Side-chain substitutions in a nanobody against an ABC transporter substrate-binding protein

The target was an ABC transporter substrate-binding protein from a Gammaproteobacteria bacterium, possibly a single domain of it: MATALESKALFLNDRESYFTAIEADLESFVDFTAVANVVMARYAADATPAQTQRFATILKTTLTRFYGASLVSYNGEELVFLPNPNPSDDPRADTVVSMELRGDINLQLRYQMFITDEDTWKLKNLSLAGINLGRQYYSQFSALMTEHDNDIDAVLDNWR

The starting binder was a nanobody of 119 residues: QVQLVESGGGLVQPGGSLRLSCAASGSDVPFFMMGWYRQAPGEQRESVASMSIFGNTDYADSVKGRFTISRDNAKNTVALQMNSLKPEDTAVYYCHAILLFLIHVKLYWGQGTQVTVSS

The two are predicted to dock like this:
Amino acid sequence: MATALESKALFLNDRESYFTAIEADLESFVDFTAVANVVMARYAADATPAQTQRFATILKTTLTRFYGASLVSYNGEELVFLPNPNPSDDPRADTVVSMELRGDINLQLRYQMFITDEDTWKLKNLSLAGINLGRQYYSQFSALMTEHDNDIDAVLDNWR
Amino acid sequence: QVQLVESGGGLVQPGGSLRLSCAASGSDVPFFMMGWYRQAPGEQRESVASMSIFGNTDYADSVKGRFTISRDNAKNTVALQMNSLKPEDTAVYYCHAILLFLIHVKLYWGQGTQVTVSS
Repeated sequence: MATALESKALFLNDRESYFTAIEADLESFVDFTAVANVVMARYAADATPAQTQRFATILKTTLTRFYGASLVSYNGEELVFLPNPNPSDDPRADTVVSMELRGDINLQLRYQMFITDEDTWKLKNLSLAGINLGRQYYSQFSALMTEHDNDIDAVLDNWR
Repeated sequence: QVQLVESGGGLVQPGGSLRLSCAASGSDVPFFMMGWYRQAPGEQRESVASMSIFGNTDYADSVKGRFTISRDNAKNTVALQMNSLKPEDTAVYYCHAILLFLIHVKLYWGQGTQVTVSS
């Protein structure tokens, strides 16, 4: 992750280079194809590889723009790692990393991590305060599928 | 700069109703969570009701069935309909919002609005 100070200077002076750097940082720890498959859930089997990649790109572009724009103007709260109470015997198994925001109120975050074929750990889903983002975005995807008569391209055209 | 502005507080008799509103400005993205906390004199701030951007709600046990939270994501507003008010509901009510971007989380608070339930 680029430092907040360096990122602010770039955002103010060269927005396209800034967002390119943000996108590279996000790709280093988020697998957007895996995220797309989590969000589509049951519908992932109905998608062509091209449709899955298109959705992954939509998710990446959207997150890059929101994340980059919001990061410039804010100092985040501090997050603290929580111990894993049920560690797997398999060191390559999918893993939930739990963190807690500590301050005026305490909130738990849970990051679903997996190891890629390139032996790197990447994020595919997260929860805040018990709300699973993948499941929630699946509900949105499913509602759009119903609205657009199960036309995946139409869903992607109308994705927020 | 994000600002949360509450309105709708006041004095009401037991059994009465009030509707609190909170408008958020200064954010180009919707908040992951918006809600209400309250604090009575000499007590710690406590959660009253919250609603996620997806519509998931959570209520304190003491207000379930009496309070209803609602939210307009497009306008970045949250409201709390408070019915069957009791003297125990007397507190300063704070609007609250959370931005979530992967590992970056930011909390925002309003200035508070007084609710007084008294004969």

The site was largely hydrophobic. It included the target's helical residues Leu63, Phe66, Tyr67, Ser70 and Leu133, its strand residues Leu107, Leu109, Tyr111 and Leu128, and its loop residues Tyr74, Glu77, Ile105 and Ile131. The nanobody approached mainly through CDR3, its third binding loop, with further contacts from CDR1, CDR2 and the framework. Numbering is sequential along each chain and follows no antibody scheme.

All structures and binding changes were computed, and none was measured. Each variant was made from, and compared with, the best design up to that point, called the working design.

Phe54Tyr + Leu100Phe + His104Ile was predicted to weaken binding. In CDR3, Phe100 reached beyond target Leu128 to Leu109, Leu126 and Leu133, but Ile104 could not keep the histidine's hydrogen bond to target Tyr67. In CDR2, Tyr54 lost contact with target Ile131 and Leu133. The pose shifted, and binder residues 102, 103 and 105 also lost contacts. These losses may have outweighed the new packing, though no single substitution could be blamed.

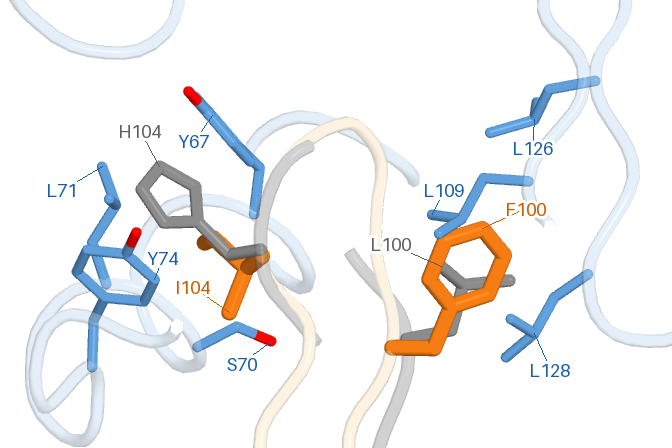
Leu100Phe and His104Ile near target Tyr67, Tyr74, Leu126 and Leu128, with old side chains gray, new ones orange and target residues blue. Dashes in these pictures mark polar contacts in a single prediction; the discussion ignores those that don't recur across predictions.

The predicted effect of Phe32Ser was to weaken binding greatly. The CDR1 phenylalanine had rested on target Leu128, Ile131 and Leu133, and with serine the model found no reliable pose. A small polar side chain probably could not cover this hydrophobic patch.

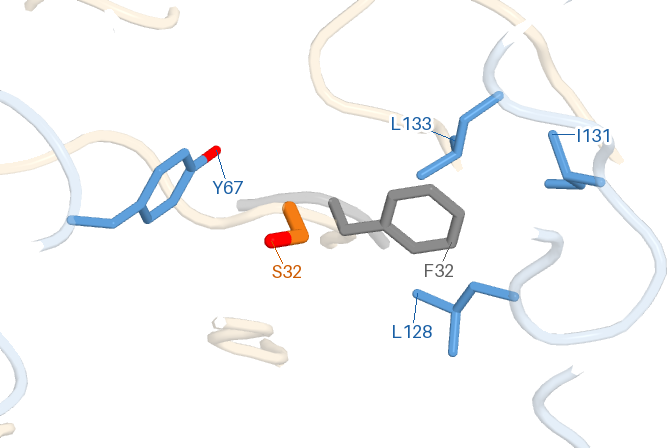
Phe32Ser near target Leu128, Ile131 and Leu133.

The variant with Leu102Asn was a far weaker predicted binder than the working design. This CDR3 leucine had packed against target Leu63 while its backbone hydrogen-bonded to target Tyr111. The complex could no longer be modelled with confidence. Asparagine is close to leucine in size, so the likely cost was placing a polar amide in nonpolar surroundings.

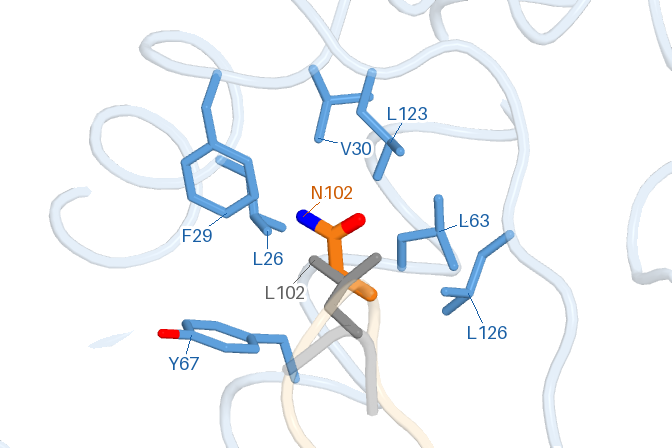
Leu102Asn near target Phe29, Leu63 and Tyr67.

Ile98Ala + Phe101Asp + Leu107Phe sharply reduced predicted binding. In CDR3, Ile98 had touched target Leu107, Phe101 had lain against target Phe66, Tyr67 and Ser70, and the binder's own Leu107 had met target Glu77, Leu101 and Ile105. No dependable pose emerged. A charge beside aromatic rings was a plausible liability, but its effect could not be separated from the others.

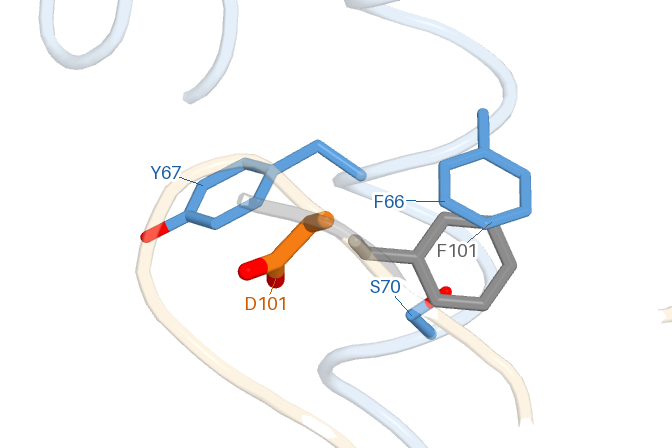
Phe101Asp near target Phe66, Tyr67 and Ser70.

The computed effect of Leu107Asn alone was to weaken binding severely. It removed the leucine that packed on target Glu77, Leu101 and Ile105, and the binder's placement became uncertain. With CDR3 as it then stood, that packing may have been needed to steady the loop.

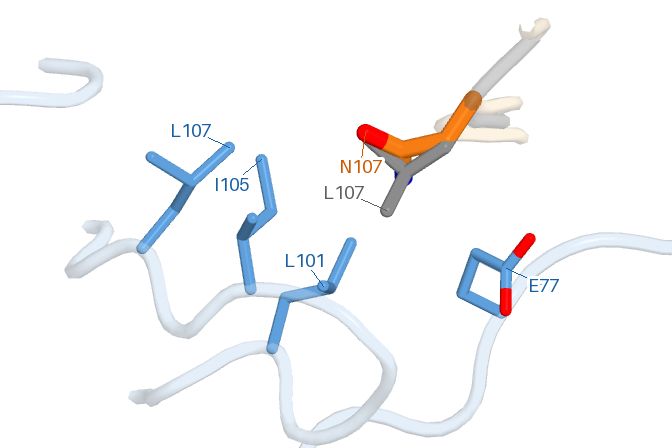
Leu107Asn laid onto the earlier pose, near target Glu77, Leu101 and Ile105.

With Lys106Tyr, the nanobody was expected to bind far less well than the working design. The CDR3 lysine had lain along target Tyr74 and formed a salt bridge with target Glu77. Tyrosine is bulkier and cannot supply the positive charge, and either difference might explain why no convincing complex was found.

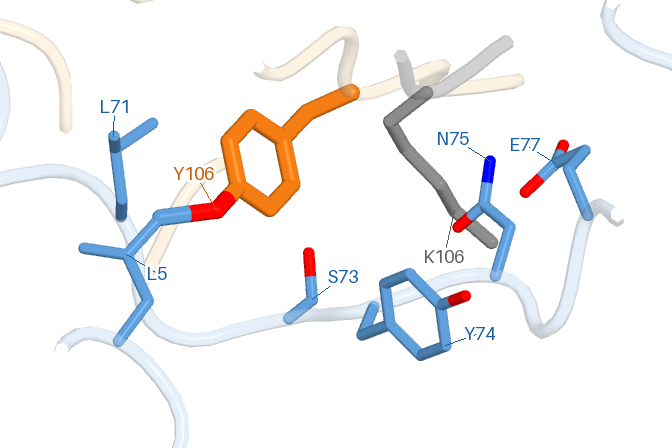
Lys106Tyr near target Tyr74 and Glu77.

Ser52Val was predicted to weaken binding greatly. This CDR2 serine had only grazed target Ile131, so lost contacts hardly explained the absence of a trustworthy pose. A larger, branched side chain may have disturbed the loop that carried the binder's Phe54.

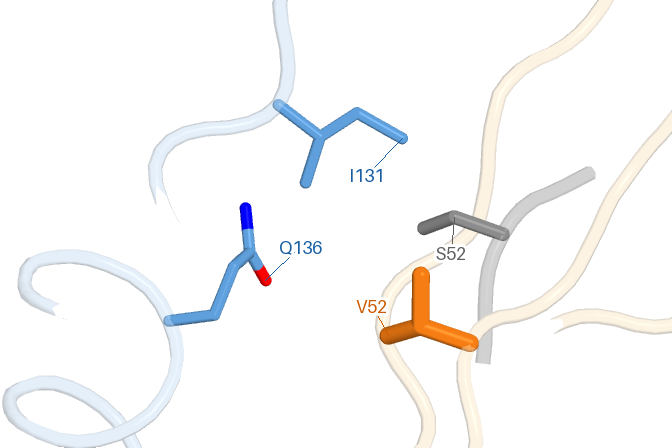
Ser52Val near target Ile131 and Gln136.

The predicted effect of Phe101Val was to strengthen binding. Valine kept the packing on target Phe66, Tyr67 and Ser70. Nearby, the binder's His104 gained packing and a hydrogen bond with target Ser70, and its Lys106 gained packing on target Glu77. The smaller hydrophobic side chain may have let CDR3 settle more closely against the helix. This variant became the working design.

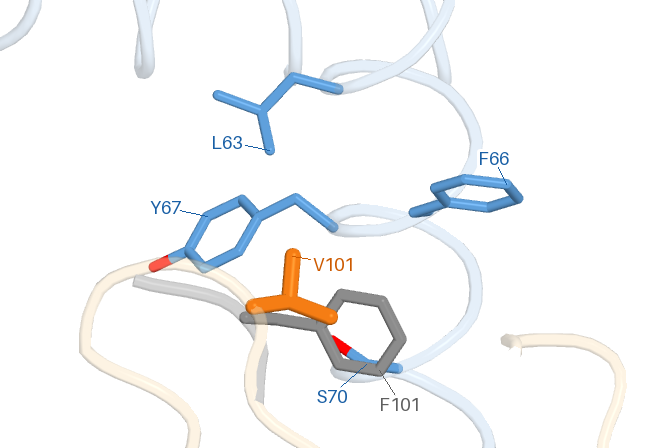
Phe101Val near target Phe66, Tyr67 and Ser70.

The variant with Ile103Asp + Val105Met + Leu107His was a much poorer predicted binder. Within CDR3, Ile103 had packed on target Tyr111, Val105 had made a backbone-to-backbone hydrogen bond with target Glu77, and Leu107 had touched target Leu101 and Ile105. The model could not place the variant reliably. Added charge, length and polarity were all possible causes.

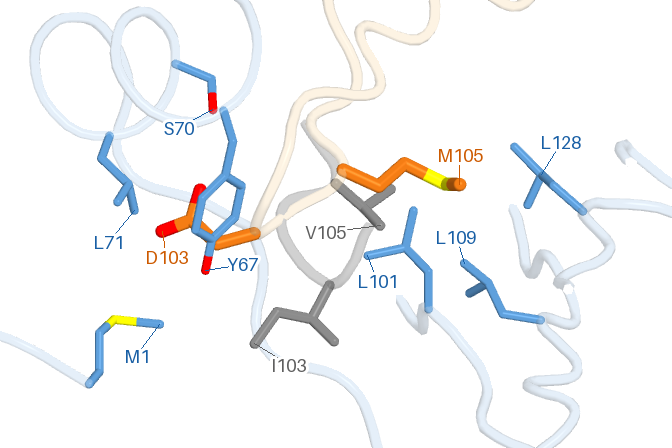
Ile103Asp and Val105Met laid onto the earlier pose, near target Tyr67, Leu101 and Leu109.

Ser52Arg greatly reduced predicted binding. A long, charged side chain replaced the serine at the edge of target Ile131, and again no credible pose resulted. Since valine had fared similarly, size seemed a likelier common cause than charge.

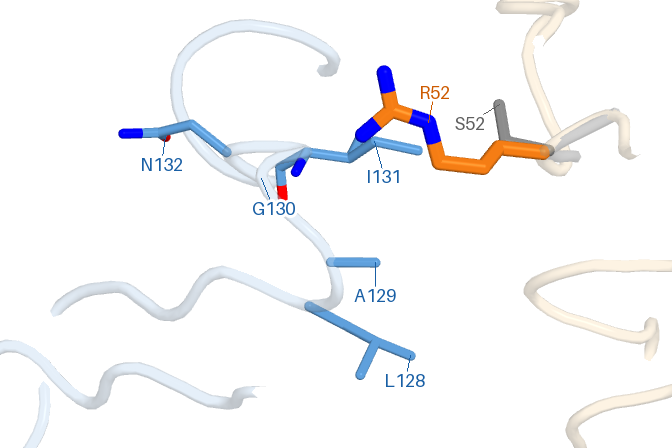
Ser52Arg laid onto the earlier pose, near target Ile131 and Asn132.

The modelled effect of Tyr108Pro was to weaken binding severely. The tyrosine, at the end of CDR3, had only brushed target Tyr74, yet the variant had no well-defined pose. Proline restricts the backbone and lacks an amide hydrogen, so it may have distorted the base of the loop.

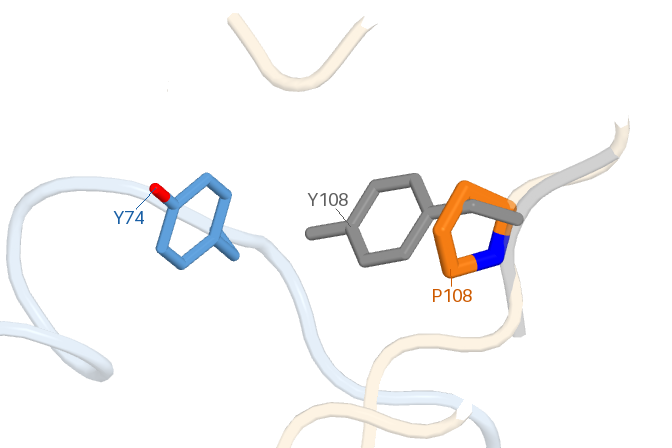
Tyr108Pro laid onto the earlier pose, near target Tyr74.

With Ser27Trp + Ile98Leu + His104Leu, predicted binding was comparable to that of the working design. Trp27 gave CDR1 new contacts with target Ser70 and Ser73, and Leu98 added target Leu128 to its contact with target Leu107. Leu104 still packed around target Leu71 and Tyr74, but gave up the histidine's hydrogen bonds to target Ser70 and the backbone of Tyr74 and Gly76. The binder's Asn56 and Lys106 also lost packing. Gains and losses apparently cancelled, and the variant was not kept.

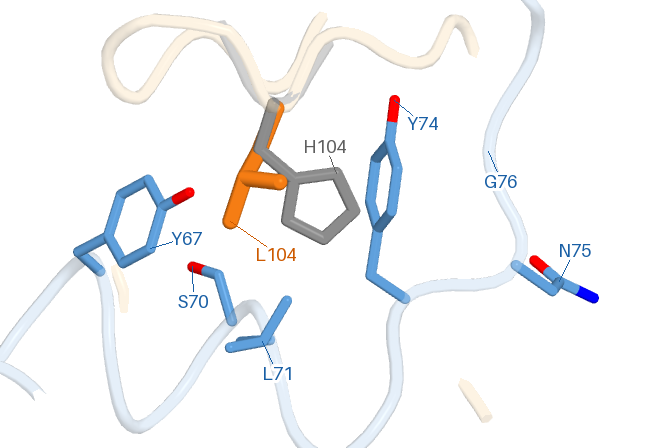
His104Leu near target Ser70, Tyr74 and Gly76.

Tyr108Phe improved predicted binding. The tyrosine had made only marginal contact with target Tyr74, and the phenylalanine, which lacks only the hydroxyl, made no steady target contact in this model. The contacts therefore did not explain the gain. The substitution was carried into the working design.

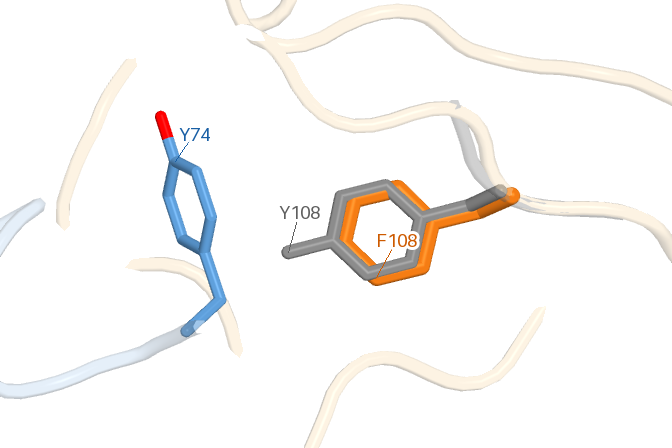
Tyr108Phe near target Tyr74.

The predicted effect of Leu102Phe was to weaken binding greatly. In the working design, the leucine sat against target Phe29, Leu63 and Tyr67, with its backbone bonded to target Tyr111. The aromatic ring left the pose unresolved. Together with the asparagine result, this suggested a pocket that selected for shape as well as hydrophobicity.

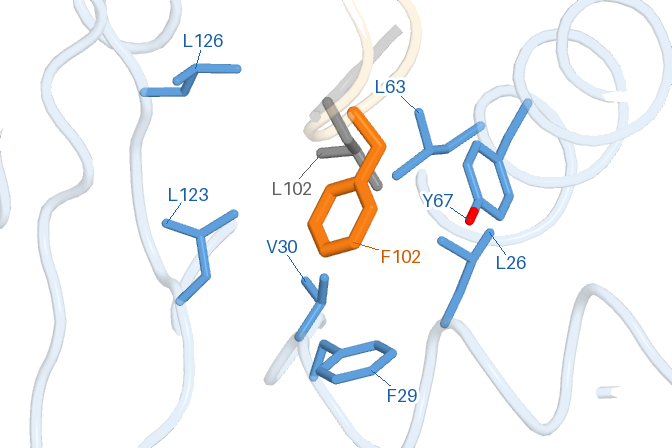
Leu102Phe near target Phe29, Leu63 and Tyr67.

The variant with Phe32Asn + Phe54His + Ile103Tyr was expected to bind far more weakly. The two phenylalanines had covered target Ile131 and Leu133, with Phe32 extending to Leu128 and Phe54 to Gln136 and Tyr137, while the binder's Ile103 had met target Tyr111. No reliable complex was obtained. The result echoed Phe32Ser, although either of the other substitutions could have contributed.

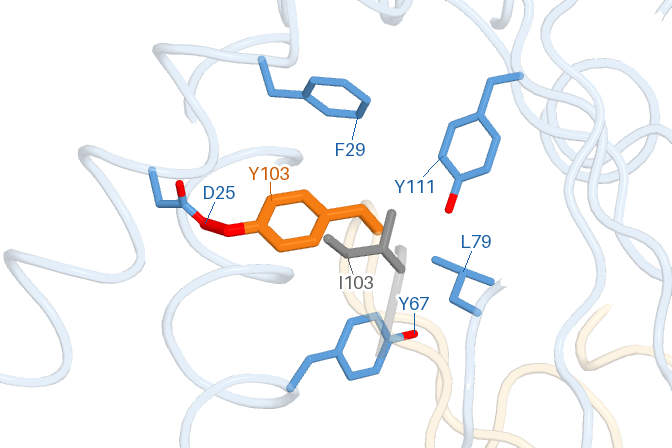
Ile103Tyr near target Phe29, Tyr67 and Tyr111.

Ser52Ile sharply weakened predicted binding. This time a pose was retained, and isoleucine packed on target Ile131 and Gln136 where serine had scarcely reached. The binder's Val29 also gained contact with target Ala69. However, Phe54 lost target Leu133 and Asn56 lost target Ile131. Bulk at position 52 seemed to displace its CDR2 neighbors, which would fit the valine and arginine results too.

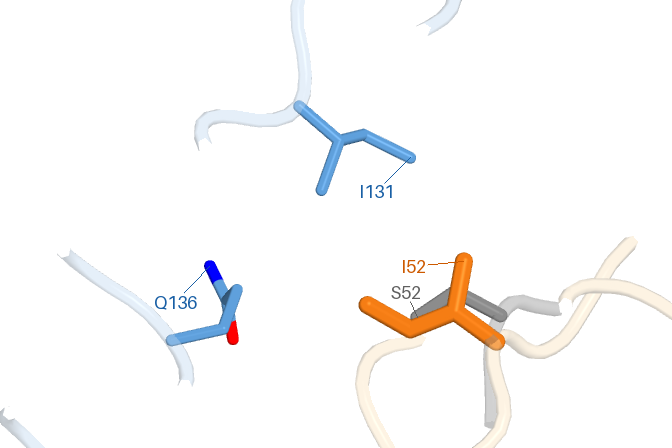
Ser52Ile near target Ile131 and Gln136.

The computed effect of Leu100Phe + Ile103Thr + Leu107Asn was to strengthen binding. Phe100 spread across target Leu109, Leu126, Leu128 and Leu133, where leucine had reached only Leu128, and Thr103 kept the packing on target Tyr111. Asn107 retained a backbone hydrogen bond to target Glu77 and contact with Ile105, but lost packing on Glu77 and Leu101. The binder's Val29 gained target Ala69, and its His96 gained target Ile105.

This variant became the working design, although Leu107Asn alone had been very unfavorable in the starting sequence and Leu100Phe had appeared in a weaker combination. Broader packing by Phe100 may have made Leu107 dispensable, but no variant isolated that effect, and positions 101 and 108 had also changed in the meantime.

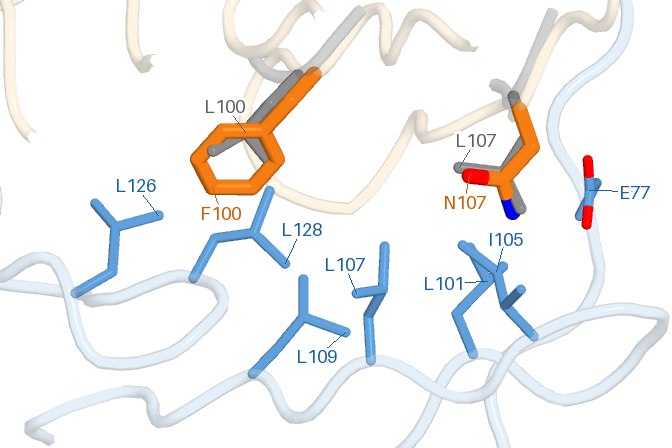
Leu100Phe and Leu107Asn near target Glu77, Ile105, Leu109, Leu126 and Leu128.

With Asn56Asp, the nanobody was a far weaker predicted binder than the working design. The CDR2 asparagine had lightly touched target Ile131 and Gln136. Aspartate formed a hydrogen bond to Gln136, and the binder's Val29 gained target Phe66. In CDR3, however, His104 lost its hydrogen bond to the backbone of target Tyr74, and Asn107 lost target Ile105. The new charge may have shifted the binder enough to loosen these distant contacts.

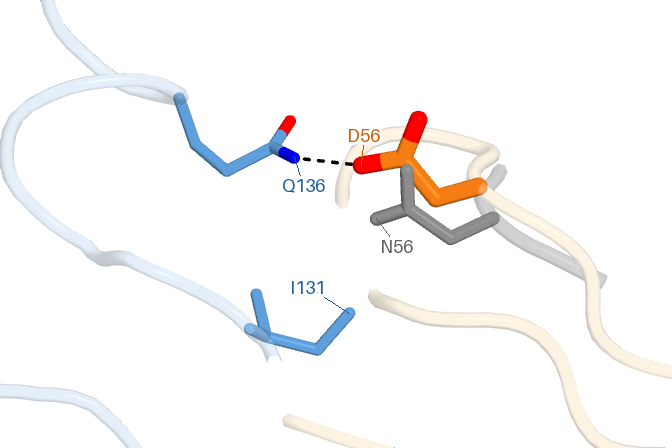
Asn56Asp near target Ile131 and Gln136.

The best design overall carried Leu100Phe + Phe101Val + Ile103Thr + Leu107Asn + Tyr108Phe. Its interface was modelled with confidence, and it was predicted to bind far better than the starting nanobody.

Its sequence was: QVQLVESGGGLVQPGGSLRLSCAASGSDVPFFMMGWYRQAPGEQRESVASMSIFGNTDYADSVKGRFTISRDNAKNTVALQMNSLKPEDTAVYYCHAILFVLTHVKNFWGQGTQVTVSS

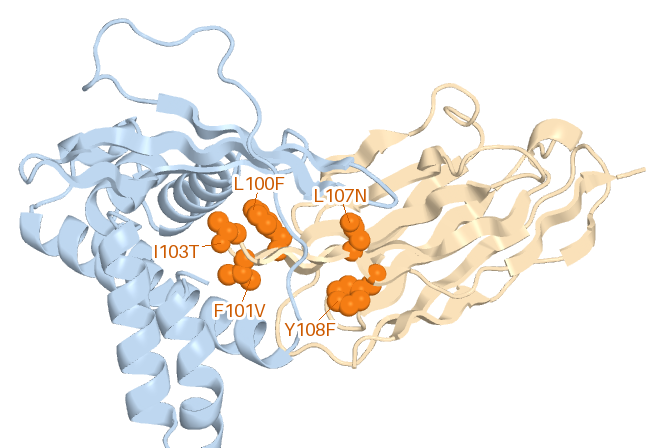
The whole final complex, with the target pale blue, the binder pale orange and side chains that differ from the start as orange spheres.

The predictions favored aromatic cover for the target's hydrophobic surface around Leu128, Ile131 and Leu133, supplied by the binder's Phe32, Phe54 and Phe100, although only Phe32 was tested alone. Against the helix bearing target Leu63, Phe66 and Tyr67, they favored aliphatic side chains of moderate size, with valine at binder position 101 and leucine at 102. Along target Ser70 to Glu77, the best design kept hydrogen bonds from His104 and the backbones of Val105 and Asn107, with Lys106 beside Glu77. Position 108 did best with phenylalanine, while polar residues at 103 and 107 succeeded only in one combination.

The predictions disfavored small polar residues at binder position 32, a polar or aromatic residue at 102, enlargement of Ser52, a negative charge at 56, tyrosine at 106 and proline at 108. A new local contact was not enough when it came with losses elsewhere in the interface.